Mutating a minibinder against UPF0235 protein THERU_05645

The target is the bacterial UPF0235 protein THERU_05645.

Target sequence: MLIKVKAKPRSKEEYVKRLGEDFYEVAVKEAPEKGRANARIVELLSIYFGVKKDRIKLVAGETSKSKLFQILGEKDQP

Starting minibinder: MLKKLRRIRKLGRELEKKAIQAGVDPDDFSARMIMDVEPAVLRDPSLVKSIARILVKSSKMEKKLAKNVKDKKLRKQIIKILEELEEIAKELQ

Here is the predicted structure of the unmutated complex.
């Protein structure tokens, strides 16, 4: 499963906001440098989707606010 | 599939240049992220279809953003690129 994430580093608050079926906005307090924002984004996505962090792979946009993540693993069943 | 992905990357580079000229953040366009996608993703047909779906779904919103570009020539050029990207992405779905 691939999702598009609009990253908002250096934000005052942290959140995951669903913008569409495959689109999310993720705000983090961390700076974008040295992968800091990306690491926190993975943590928030892990909580949001209920999957372990090693199931979340950044596959595009490492240095861009427009990022593509692959979510691997078993989803929670309704 | 490889030829269409190469075309998408070329169009993404052109879109980035035009966005910068227009004073628009190129990160607002989904094609921007295709330029550095991991090669393993491009070898998986199901992931390529997922990328294509994302490009198609983002096109309408991105065209609306482009309509706010004040320079009429750049605005038309950006919209033309977005339409071509959407057309190619639909072929990959």
């Amino acid at each position: 499963m691939l999702i598009k994430v609009k990253a908002k580093p250096r934000s005052k608050e942290e959140y995951v906001k669903r913008l569409g079926e495959d689109f999310y906005e993720v705000a983090v307090k961390e700076a974008p440098e040295k992968g800091r924002a990306n690491a926190r984004i993975v943590e928030l996505l892990s909580i949001y989707f209920g999957v372990k962090k090693d199931r979340i792979k950044l596959v595009a946009g490492e240095t861009s606010k427009s990022k593509l993540f692959q979510i691997l693993g078993e989803k929670d069943q309704p | 599939m490889l030829k269409k992905l190469r075309r998408i990357r070329k169009l993404g580079r052109e879109l980035e240049k035009k966005a910068i000229q227009a004073g628009v953040d190129p990160d607002d366009f989904s094609a921007r992220m295709i330029m550095d996608v991991e090669p393993a993703v491009l070898r998986d047909p199901s992931l390529v279809k997922s990328i294509a779906r994302i490009l198609v779904k983002s096109s309408k919103m991105e065209k609306k953003l482009a309509k706010n570009v004040k320079d009429k020539k750049l605005r038309k050029q950006i919209i033309k690129i977005l339409e071509e990207l959407e057309e190619i992405a639909k072929e990959l779905q």

Every structure and every change in binding described here was predicted by computer, not measured.

The first step changed the binder's Leu47 to Arg and Arg53 to His, both in its fourth helix. With these in place, the binder was predicted to fall far short of the starting design. Leu47 had rested against the target's Leu2 and Gln70, and Arg53 had formed a salt bridge with its Asp22. The variant could not be placed reliably on the target, but putting a charge against a leucine while weakening a charge pair could have hurt twice. Neither mutation was kept.

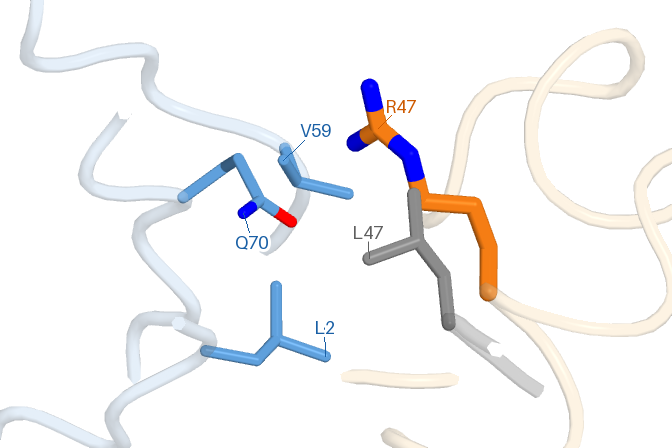
Leu47 to Arg near Leu2, Val59 and Gln70, with the old side chain gray, the new one orange and target residues blue. The close-ups each come from a single predicted structure, whose polar contacts are dashed; some don't hold up in repeat predictions, and the text doesn't count them.

Next, binder Leu47 went to Phe and Ile51 to Val. The modelled result was plausibly a weaker binder, and it was dropped. Ile51 had sat one helical turn from Leu47, touching the target's Leu2 and Leu68. No dependable complex emerged, but both replacements were hydrophobic, which suggests that shape mattered on these strands as well as greasiness.

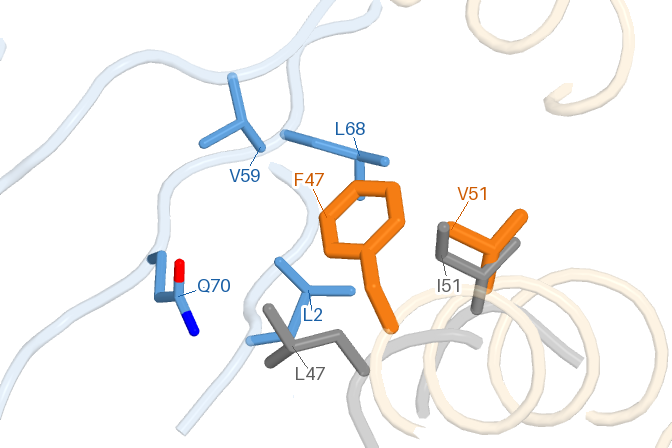
Leu47 to Phe and Ile51 to Val, with the target's Leu2, Val59, Leu68 and Gln70.

Against the starting design, Glu38 to Gln in a binder loop came out as a likely tie in predicted binding. Glu38 had lain against the target's Val59, the two joined by a backbone-to-backbone hydrogen bond. Gln preserved both contacts and added a hydrogen bond to the backbone of target Leu58, while binder Asp28 gained a salt bridge with target Lys6. The negative charge seemed dispensable, but with no advantage to Gln, Glu stayed.

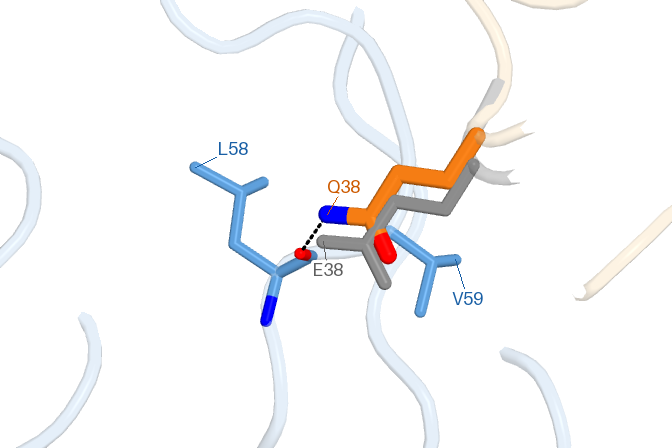
Glu38 to Gln beside the target's Leu58 and Val59.

Changing binder Asp36 to Glu and Leu47 to Tyr was predicted to reduce affinity. Asp36, in a loop, had hydrogen-bonded to the backbone of target Gly61. The new arrangement was too uncertain to read. An aromatic ring may have fitted poorly beside the target's Leu2 and Gln70, though the two mutations could not be judged separately. Both were set aside.

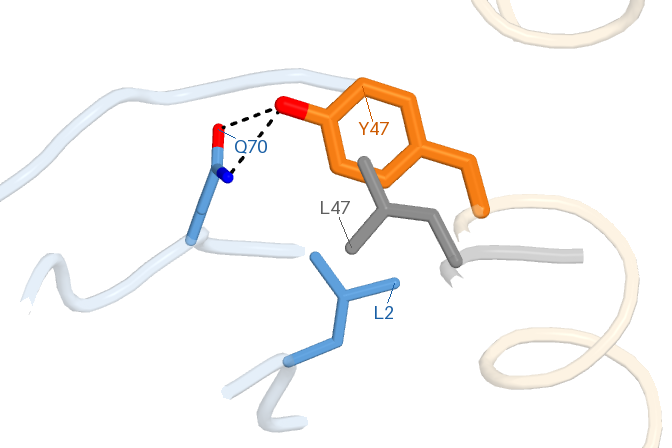
Leu47 to Tyr with the target's Leu2 and Gln70.

With Phe29 changed to Leu in a loop, the binder was expected to match the starting design. Phe29 had made no lasting contact with the target, and Leu only grazed target Ser66. Elsewhere, binder Met61 reached target Phe23, and binder Asp27 lost its hydrogen bond to target Ser64. Position 29 appeared peripheral to the interface, and Phe remained.

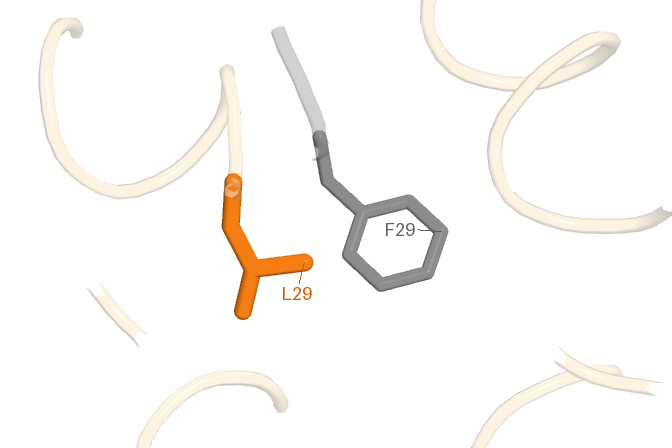
Phe29 to Leu, with no target residue close enough to be drawn.

The following step took Ile51 to Met, in the binder's fourth helix. This plausibly tightened binding in the model, and the variant became the best design so far. Ile had touched the target's Leu2 and Leu68, whereas Met touched only Leu68. The new contacts came elsewhere: binder Ile54 reached target Ile3 and Asp22, and the backbone of binder Asp27 hydrogen-bonded to target Ser66. A flexible, unbranched side chain may have let the binder settle more comfortably against the strands.

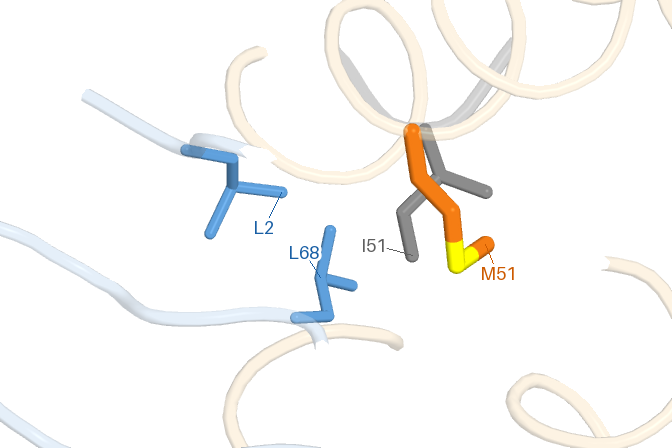
Ile51 to Met with the target's Leu2 and Leu68.

Set against this new best design, Met61 to Leu likely tied on predicted binding. Farther along the same binder helix, Met61 lay against the target's Phe23, and Leu did likewise. Trading one medium-sized hydrophobic side chain for another apparently changed little, so the mutation was not adopted.

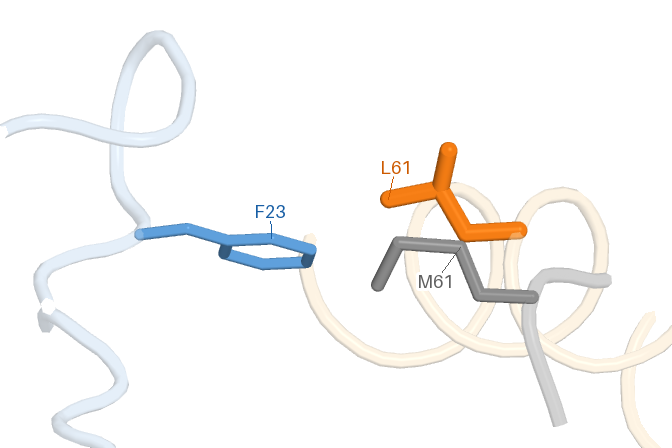
Met61 to Leu next to the target's Phe23.

Binder Glu38 to Phe, together with Ile54 to Ala, was computed to cut affinity sharply. Ile54 had been a hub on the fourth helix, touching the target's Leu2, Ile3, Lys4, Asp22 and Phe23. The variant yielded no trustworthy binding position. Ala would probably have left a hollow in that patch, although Phe38 might also have disturbed the backbone pairing with target Val59. The pair was discarded.

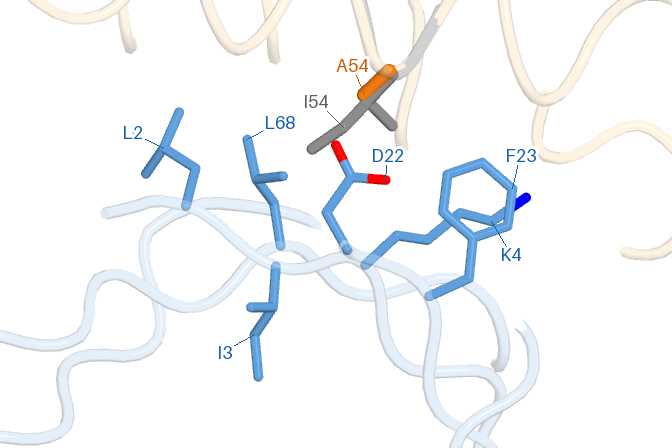
Ile54 to Ala, laid onto the earlier design's pose, with the target's Leu2, Ile3, Lys4, Asp22, Phe23 and Leu68.

With loop residues Val37 changed to Leu and Glu38 to Val, the binder was predicted to underperform the best design so far. Val37 had nestled against target Ala60, but Leu only brushed Ala60 and Leu68, and Val38 lost hold of target Val59. Binder Val41, Leu47 and Met51 also lost hydrophobic contacts, while Ser30, Met33 and Ile54 made new contacts. The reshaped loop seemed to fit the target's strand less well, unsettling the packing nearby. Neither mutation went forward.

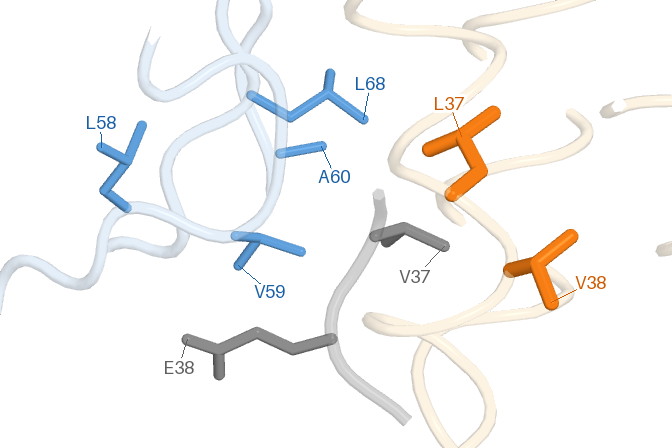
Val37 to Leu and Glu38 to Val, with the target's Leu58, Val59, Ala60 and Leu68.

Then binder Leu47 went to Thr and Ile54 to Leu. Predicted binding was plausibly weaker, and the best design stood. Thr47 only skimmed the target's Leu2 and Gln70, and Leu54 swapped the broad contact of Ile for glancing touches with Lys4, Asp22 and Leu68. The binder's hydrogen bonds to the backbones of target Gly61 and Val59 vanished, as did the salt bridge from binder Asp25 to target Lys65. One new hydrogen bond, from binder Asp28 to target Lys4, apparently could not offset the looser fit.

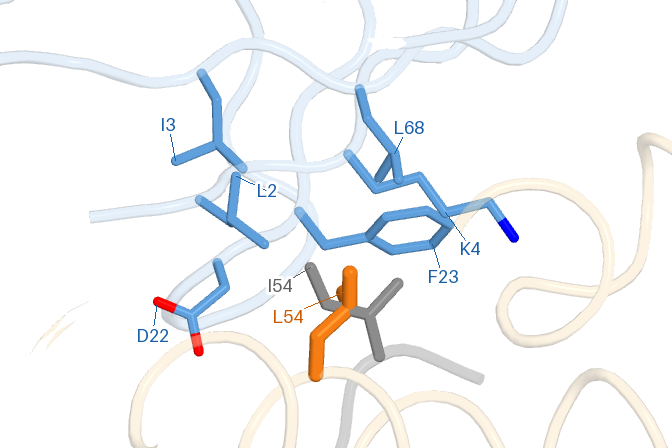
Ile54 to Leu among the target's Leu2, Ile3, Lys4, Asp22, Phe23 and Leu68.

Compared with the best design so far, Asp27 to Glu in a binder loop was a likely draw in predicted binding. Asp had leaned on the target's Ser64 and Lys65, with its backbone hydrogen-bonded to Ser66. Glu touched only Lys65 but hydrogen-bonded to that residue's backbone. The longer acid seemed to offer an equivalent hold on this polar stretch, and Asp was retained.

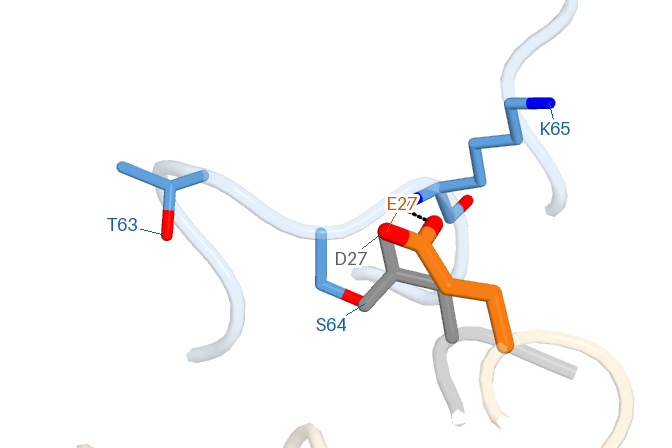
Asp27 to Glu with the target's Thr63, Ser64 and Lys65.

The binder loop mutations Asp25 to Trp and Glu38 to Arg were together predicted to leave affinity about the same. Trp25 gave up the salt bridge with target Lys65 and found no stable partner. Arg38, like Gln before it, kept the contacts with target Val59 and hydrogen-bonded to the backbone of Leu58. Even a reversed charge seemed tolerable there, perhaps because a long, flexible side chain left the backbone pairing intact. Neither mutation was kept.

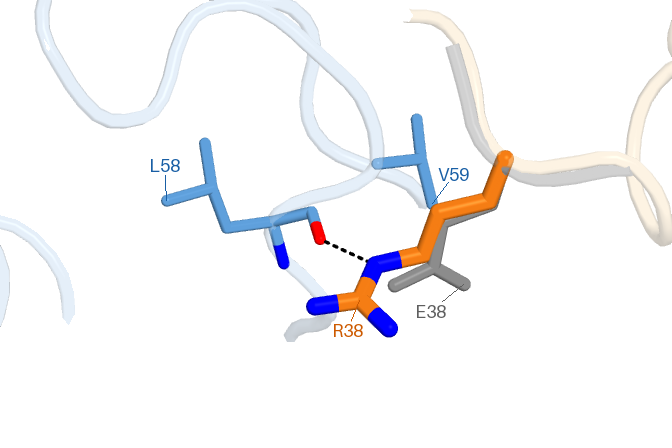
Glu38 to Arg beside the target's Leu58 and Val59.

With Asp36 changed to Glu and Met61 to Glu, the binder was predicted to outperform the best design so far. Where Asp36 had bonded only to the backbone of target Gly61, Glu36 lay along Gly61 and Thr63, hydrogen-bonding to the backbones of Glu62 and Thr63 and to the Thr63 side chain. Binder Arg32 also reached target Thr63 and Ser64, and Met33 reached Ala60, while binder Glu61 let go of target Phe23. The extra reach of Glu36 into the target's loop was a plausible cause, though it was never tested alone. If so, its earlier loss probably owed more to Tyr47. Both mutations were carried forward.

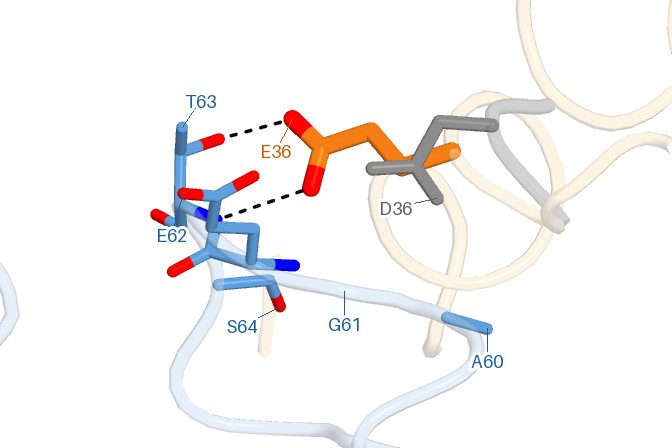
Asp36 to Glu along the target's Ala60, Gly61, Glu62, Thr63 and Ser64.

Binder Asp27 was next changed to Gly. The modelled variant plausibly bound far worse and was dropped. Asp27 had been touching and hydrogen-bonding to the target's Ser64 and Lys65, and Gly kept only the backbone bond to Ser66. Binder Arg32 lost target Thr63 and Ser64, and Met33 lost Gly61, although Val37 gained Val59. Since Glu had been tolerated here, the likely problem was having no side chain to hold the target's loop, perhaps compounded by glycine's flexibility.

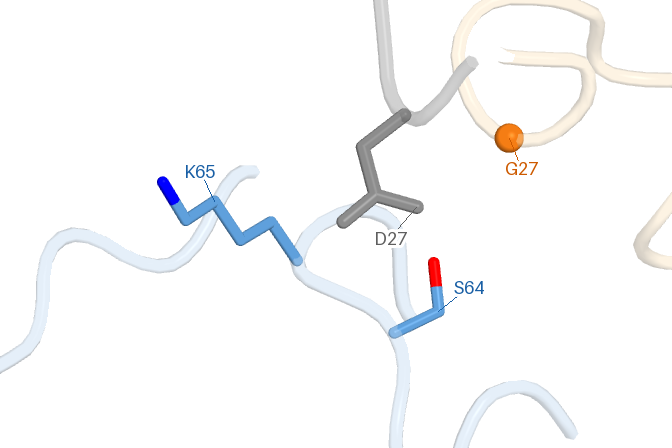
Asp27 to Gly with the target's Ser64 and Lys65.

Against the best design so far, Arg53 to Lys in the binder's fourth helix likely tied on computed binding. Arg had formed a salt bridge with the target's Asp22, and Lys formed one with neighboring Glu21 instead. This acidic loop seemed content with either positive side chain, and Arg stayed.

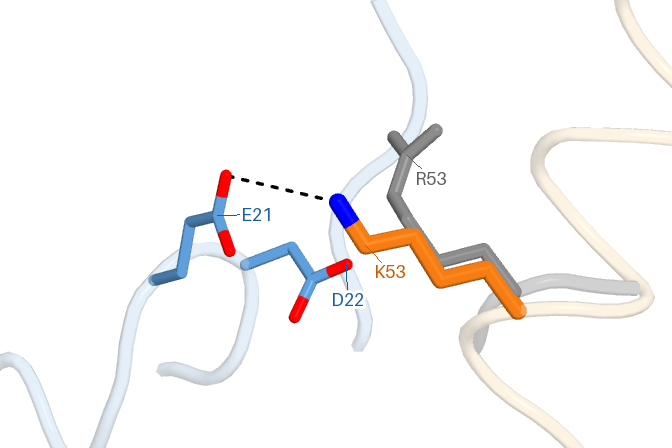
Arg53 to Lys near the target's Glu21 and Asp22.

Met35 to Leu in the binder's second helix and Glu62 to Asp in its fourth were together predicted to enhance affinity. Position 35 had no regular target contact before or after, and Asp62 lost the salt bridge Glu had made with target Lys4, so the mutated residues' own contacts did not explain the gain. Elsewhere, binder Ser30 and Arg32 gained hydrogen bonds to target Ser66 and Ser64, and Glu36 paired its backbone with that of target Gly61. Binder Asp27 lost its bonds to those two serines, and Arg32 left target Thr63. The benefit may have been indirect, and this variant became the best design so far.

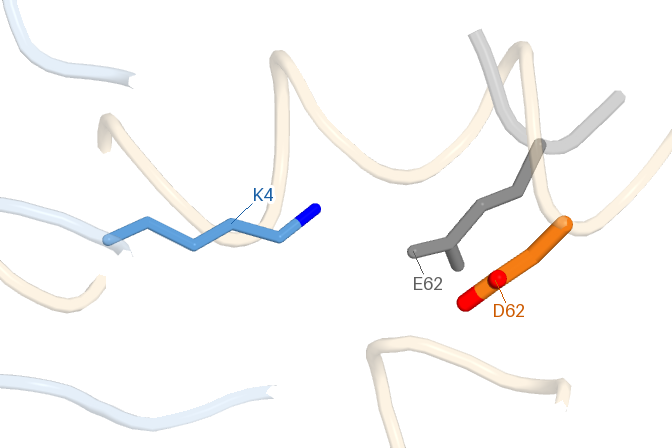
Glu62 to Asp with the target's Lys4.

With Asp44 changed to Asn, the binder was expected to perform on a par with the best design so far. Neither side chain at this binder loop position stayed in touch with the target, which probably explained why removing the charge mattered so little. The mutation was not kept.

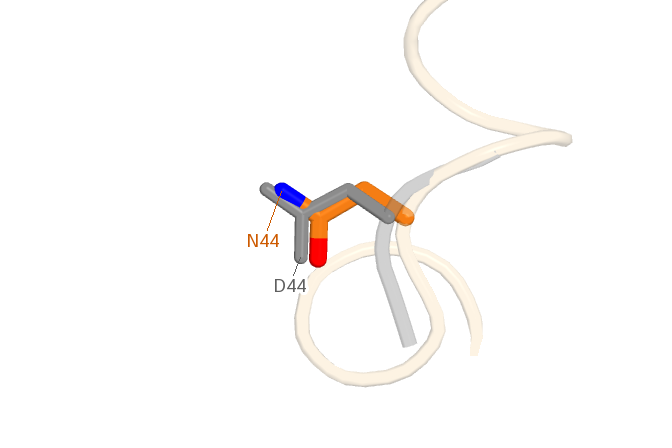
Asp44 to Asn, with no target residue near enough to be drawn.

The best design overall carried Met35 to Leu, Asp36 to Glu, Ile51 to Met, Met61 to Glu and Glu62 to Asp. It was predicted to bind far better than the starting design, with a confidently modelled interface.

Final sequence: MLKKLRRIRKLGRELEKKAIQAGVDPDDFSARMILEVEPAVLRDPSLVKSMARILVKSSKEDKKLAKNVKDKKLRKQIIKILEELEEIAKELQ

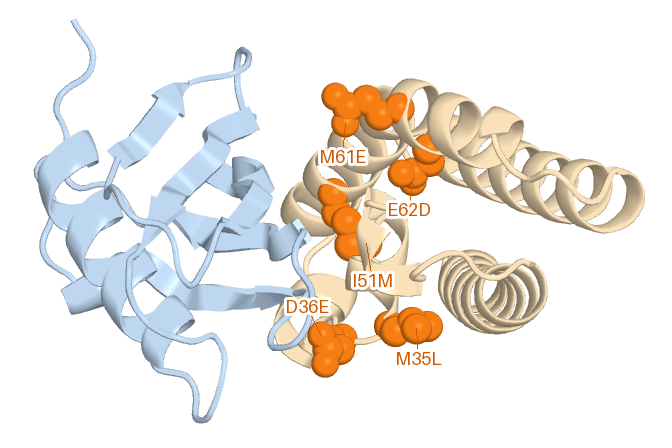
The final complex, with the target pale blue, the binder pale orange and the side chains that differ from the start as orange spheres.

Against the target's Leu2, Leu68 and Phe23, the predictions favor a closely fitted hydrophobic helix face, with Leu at binder position 47, Met at 51 and Ile at 54. Charged, aromatic or smaller residues at 47, Val at 51, and Ala or Leu at 54 look best avoided, though each was tried only alongside another mutation. Beside that patch, the target's Glu21 and Asp22 suit positive side chains: Arg or Lys at binder position 53, and Lys at 57.

At the target's Val59 and Ala60, the predictions favor keeping binder Val37 and the backbone hydrogen bond from position 38. Glu, Gln and Arg all served at 38, while pairs of mutations that put Phe or Val there fared worse. Along the target's Gly61 to Ser66, they favor hydrogen-bonding side chains with enough reach: Glu at binder position 36, supported by Ser30 and Arg32, and Asp or Glu at 27, where Gly should be avoided.